# Variants of a minibinder against benzoyl-CoA 2,3-epoxidase subunit BoxB

The starting design is an 86-residue, three-helix minibinder that lies across a mostly helical surface of its target, the bacterial benzoyl-CoA 2,3-epoxidase subunit BoxB. All structures and binding outcomes described here are computed predictions, not measurements.

Target sequence: MPGEYRAPLRRLIVTQGDTEPASVEQQRHLGITCPSLYDLRNLFQINVEEGRHLWAMVYLLHAYFGRDGREEAEMLLERHSGDADKPRILGAFNEPTPDWLSYYMFTYFTDRDGKYQLAALAESGFDPLARTCQFMLTEEAHHMFVGETGICVLPNARVKS

Starting design: MKKAEEFSKEMRKDLQIILDEFKDDPTEDRIIVIEEQIDEMEDALDELLDKADDMDPEIAEGMIKMRKEDLKFLKKELKKLKKKLQ

The binder's first helix runs from target W55 at one end to target L37 at the other, laying hydrophobic side chains on target L54, F44 and L40. The second helix brings acidic residues to target R41 and extends to target F135. The third covers target R52, W55 and Y59. Each variant is compared with the working design, the best design up to that point, and every edit is made in the binder.

1. M1→H is predicted to weaken binding. The methionine at the binder's N-terminus rests against target W55, Y59 and H62, whereas the histidine cannot be placed with confidence. A flexible, nonpolar chain may fit among these rings better than a rigid, more polar one. The starting design remains the working design.

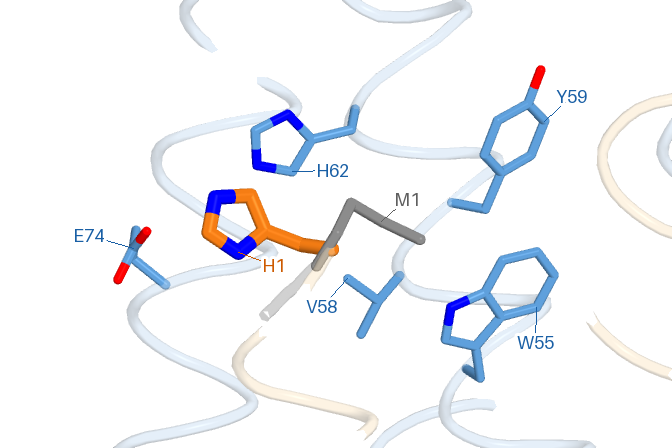
M1→H beside target W55, V58, Y59 and H62, with the old side chain in gray, the new one in orange and target residues in blue. Here and below, any dashes link polar atoms that lie close in one sampled model; the description keeps to bonds found in a majority of the models.

2. With E21→R, the binder's predicted hold on the target is tighter. The glutamate, in helix 1, has no stable partner on the target. The arginine hydrogen-bonds to the backbone of target G31 and I32 and lies against I32. This probably explains the gain, since arginine is long and can donate hydrogen bonds to backbone carbonyls, which a carboxylate cannot. Along the same helix, binder A4, M11 and L15 add contacts with target V58, V24 and L43, respectively. The edit is carried forward.

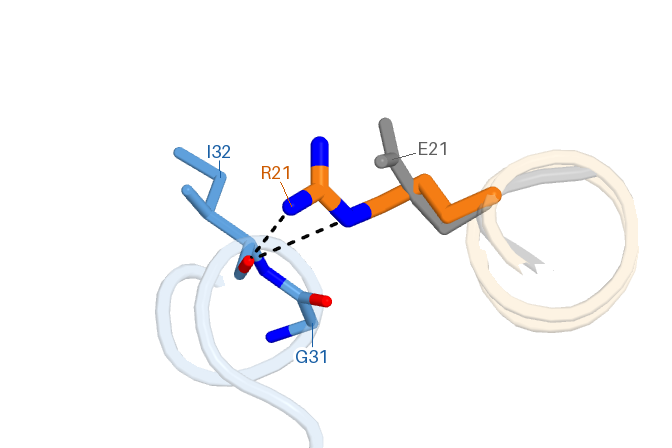
E21→R with target G31 and I32.

3. The A44→Q variant is expected to bind more strongly. The alanine in helix 2 makes no lasting contact, while the longer glutamine reaches target Q45 and hydrogen-bonds to it. Binder E36 also gains a hydrogen bond to target Y38 and a backbone hydrogen bond with target R41. The amide appears to give an unused position the reach and polarity to engage the target. The edit joins the working design.

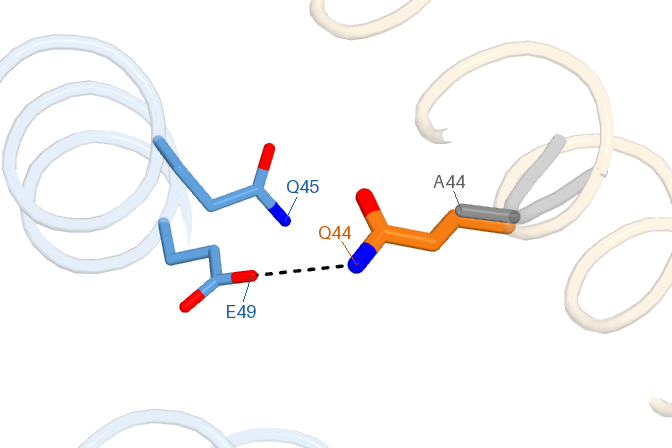
A44→Q with target Q45 and E49.

4. D14→I/V33→Y greatly weakens predicted binding. In helix 1, isoleucine still touches target R28 but cannot form the aspartate's salt bridge. In helix 2, tyrosine keeps the valine's contacts with target L37 and R41, trades target Y38 for L40, and hydrogen-bonds to the R41 backbone. Other contacts change in both directions, and the losses include the bond from binder E36 to target Y38. Removing a charged partner of R28 is a plausible cause, although this variant does not separate the edits. Neither is kept.

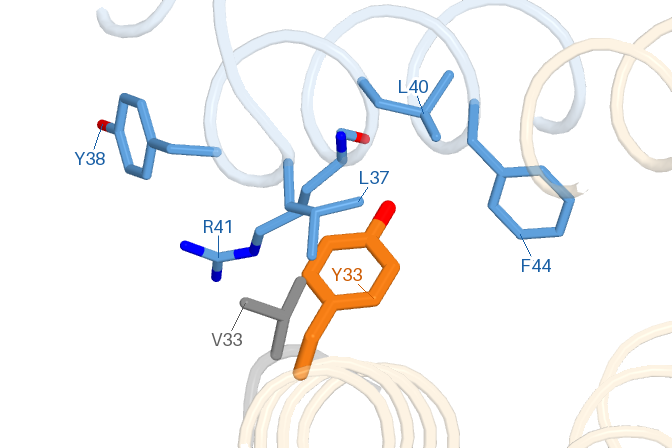
V33→Y with target L37, Y38, L40, R41 and F44.

5. With L15→F/D56→V, the modelled hold is tighter. In helix 1, the leucine contacts target L43 and F44, and the phenylalanine contacts target L40 and F44. In the loop after helix 2, valine gives up the aspartate's hydrogen bond to target Y64 and settles on target P128. Binder E10 also gains a salt bridge with target R28, and binder R12 meets target F44. A larger ring may cover the hydrophobic patch more fully, and valine suits a proline surface, so either edit could contribute. Both are carried forward.

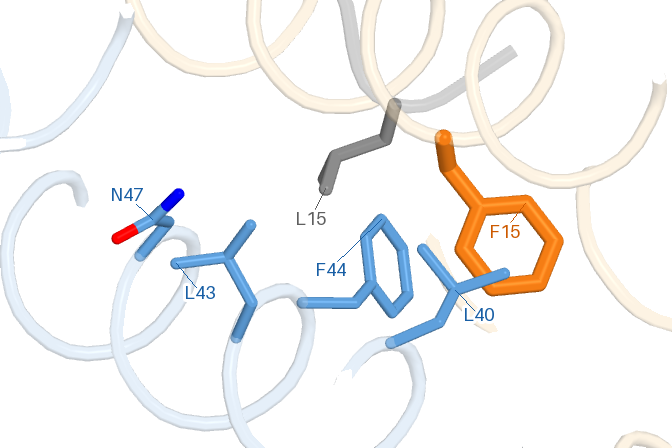
L15→F with target L40, L43, F44 and N47.

6. The M11→K/F22→Y variant is expected to bind far less strongly. Both positions lie in helix 1. The methionine sits against target V24, R28 and N47, but the lysine finds no steady partner, perhaps because its positive charge is unfavorable beside R28. The tyrosine keeps most of the phenylalanine's contacts, exchanging target P35 for L40. The binder also shifts on the target, and its E10 loses the salt bridge to R28. The loss cannot be assigned to one edit, and both are dropped.

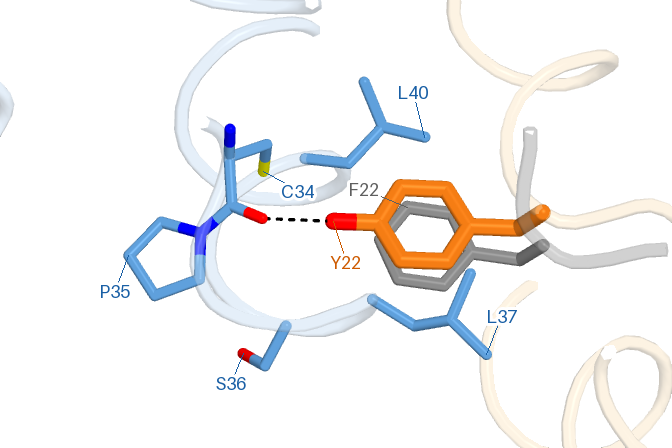
F22→Y with target C34, P35, S36, L37 and L40.

7. M11→Y/R67→Y has essentially no effect on predicted binding. Tyrosine at binder position 11 keeps target N47 and meets target F44 and V48 in place of V24 and R28. In helix 3, binder R67 forms a salt bridge with target E139 but lies near the like charge of target R52. The tyrosine that replaces it hydrogen-bonds to both. Some contacts disappear elsewhere, including those of binder R12 and M41 with target F44, so gains and losses may cancel. The working design is unchanged.

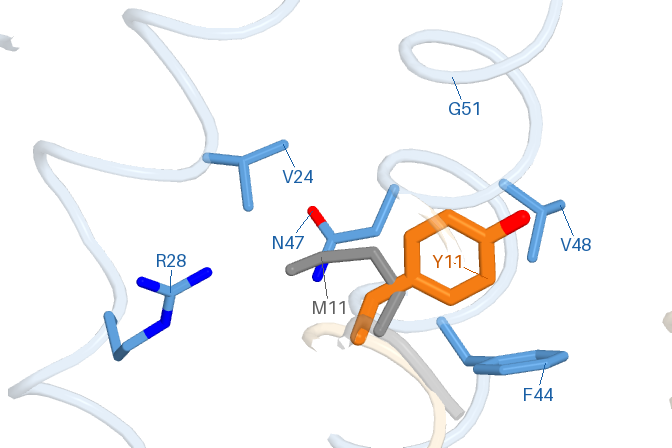
M11→Y with target V24, R28, F44, N47 and V48.

8. With L19→G/R67→L, the computed hold is neither clearly tighter nor looser. Glycine in helix 1 loses nearly all of the leucine's contact with target L40. Leucine at binder position 67 only grazes target R52 and has no salt bridge to target E139. Relief of repulsion may offset the lost attraction, and binder L19 may be dispensable because other binder residues also cover L40. Neither edit is retained.

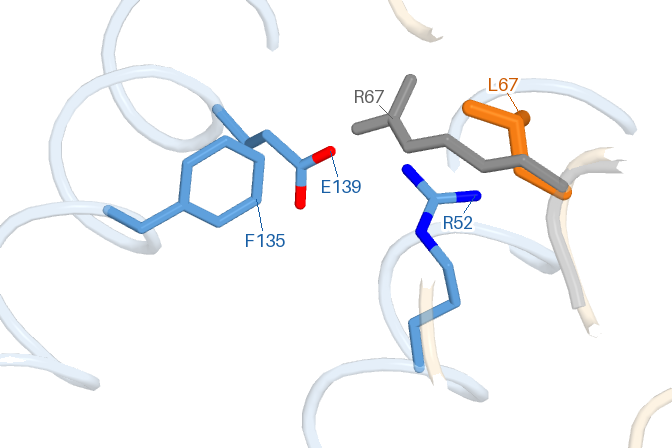
R67→L with target R52, F135 and E139.

9. The V33→Y variant is expected to bind about as strongly as the working design. The tyrosine lies on target L37, as the valine does, while binder Q37 and Q44 lose their hydrogen bonds to target Q45. This result points to D14→I as the likelier source of the large loss in variant 4, although the working design has changed in between. The valine stays.

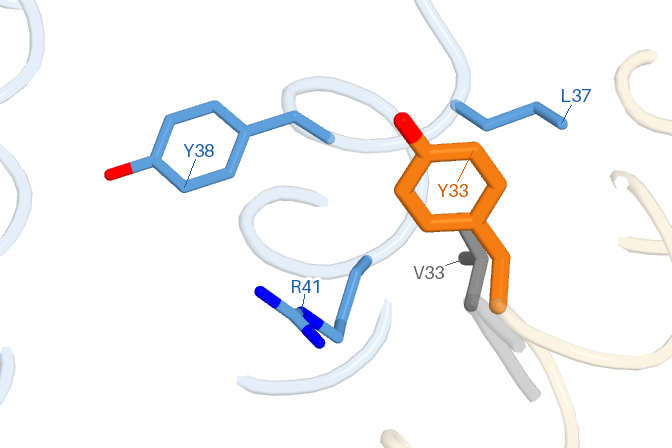
V33→Y with target L37, Y38 and R41.

10. Q37→K is predicted to weaken binding. The glutamine in helix 2 lies along target R41 and hydrogen-bonds to target Q45. Lysine does both and adds a hydrogen bond to target N42, but it brings a positive charge close to R41. Repulsion probably outweighs the added bond, making a neutral amide the better fit. The edit is dropped.

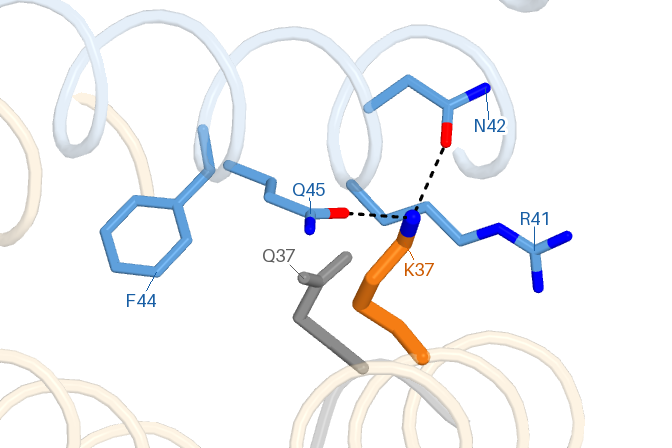
Q37→K with target R41, N42, F44 and Q45.

11. With F7→V, the predicted hold is looser. The phenylalanine, early in helix 1, spans target P21, V24, G51 and L54, whereas valine reaches only G51. A glycine leaves room on the face of a helix, and a large ring probably fills that space better than a short, branched side chain. The working design keeps F7.

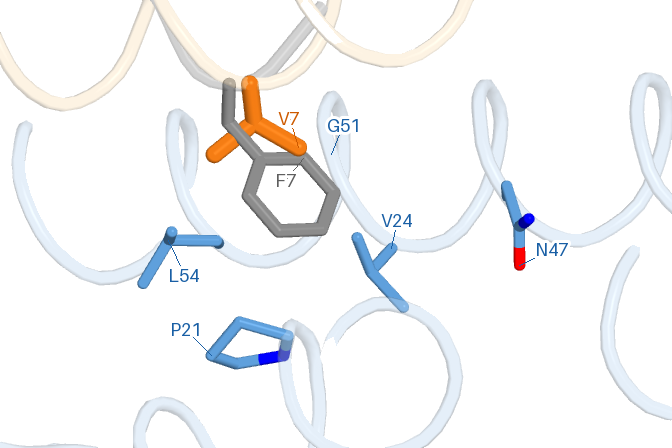
F7→V with target P21, V24, G51 and L54.

12. The F7→S/K51→E variant is expected to bind less strongly. Serine at binder position 7 makes only marginal contact with target G51. At binder position 51, in helix 2, glutamate rests on target F135 just as lysine does. Given variant 11, loss of the ring is the likelier cause, though the charge reversal is not tested alone. Neither edit is kept.

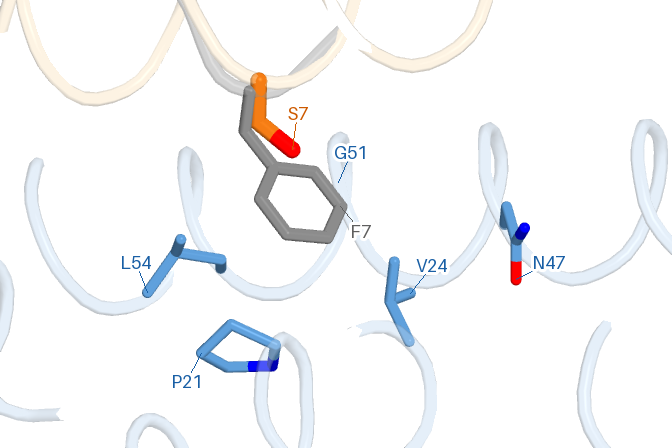
F7→S with target P21, V24, G51 and L54.

13. D53→Q/L74→F weakens computed binding. The aspartate near the end of helix 2 only brushes target R131, and the glutamine has no stable contact. In helix 3, leucine and phenylalanine both meet target F44. Nearby packing rearranges, with some contacts gained, while binder E10, R12 and F15 lose target R28, F44 and L40, respectively. The larger ring might crowd this patch, but the contacts do not clearly explain the result. Both edits are discarded.

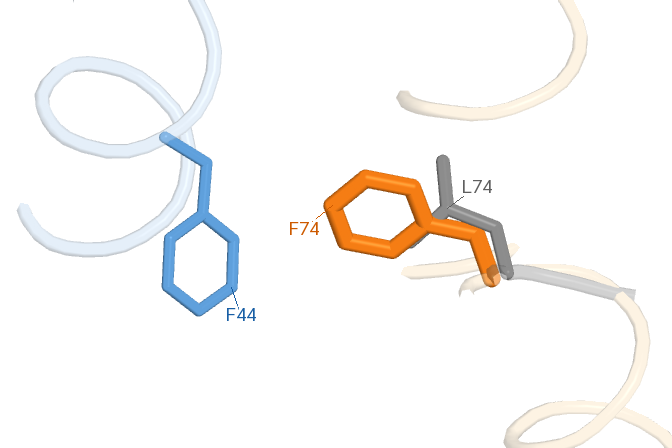
L74→F with target F44.

14. With M1→W, the modelled hold is much looser. The methionine contacts target W55, V58, Y59 and H62, while tryptophan retains only W55. Binder F7 also loses contact with target L54. Together with variant 1, this suggests that the site suits a slender, flexible chain better than a rigid ring, even a hydrophobic one. The methionine stays.

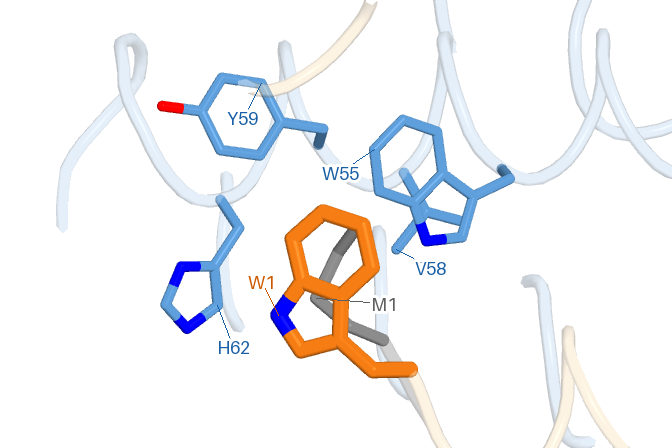
M1→W with target W55, V58, Y59 and H62.

15. V56→E has no appreciable effect on predicted binding. This loop position leaves target P128 and returns to target Y64, resting against it and forming a hydrogen bond as the original aspartate does. The two arrangements seem about equally useful. That hints that L15→F matters more in variant 5, although no variant isolates it. The working design keeps the valine.

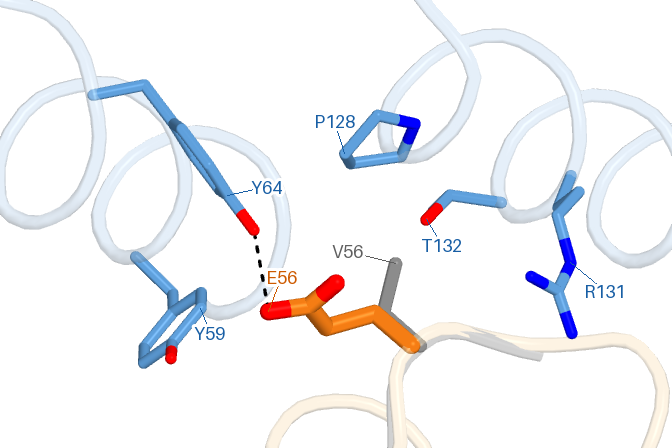
V56→E with target Y59, Y64, P128, R131 and T132.

The best design overall is variant 5, which carries L15→F/E21→R/A44→Q/D56→V relative to the start. It is predicted to bind far better than the starting design, and its interface is modelled with confidence.

Final design: MKKAEEFSKEMRKDFQIILDRFKDDPTEDRIIVIEEQIDEMEDQLDELLDKADDMVPEIAEGMIKMRKEDLKFLKKELKKLKKKLQ

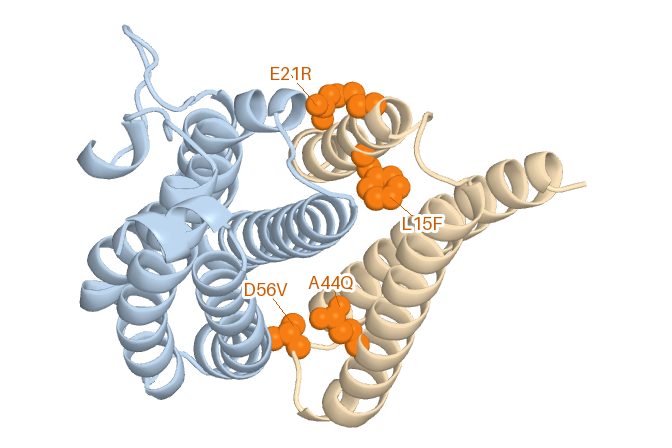
The final complex, with the target in pale blue, the binder in pale orange and the side chains that differ from the start as orange spheres.

Against this target, the predictions favor a well-fitted hydrophobic face along the binder's N-terminus and first helix. It has a flexible methionine at position 1 for the rings around target W55, and a phenylalanine at position 7 over target G51. Binder M11 lies on target V24, while binder F15, I18 and F22 cover the stretch from target C34 to F44, though their individual contributions are not isolated. On helix 3, binder I59, M63 and M66 supply further packing that no variant tests.

Around this face, the predictions favor polar side chains matched to their partners: arginine at binder position 21 for the backbone of target G31 and I32, glutamines at positions 37 and 44 for target Q45, and probably an acid at position 14 for target R28. Binder positions 33 and 56 tolerate the single edits tried, and positions 19 and 67 appear tolerant in paired edits. The changes to avoid for predicted binding are a ring at position 1, a small side chain at position 7 and a positive charge beside target R41. On the less direct evidence of paired edits, lysine at position 11 and loss of the acid at position 14 are also unfavorable.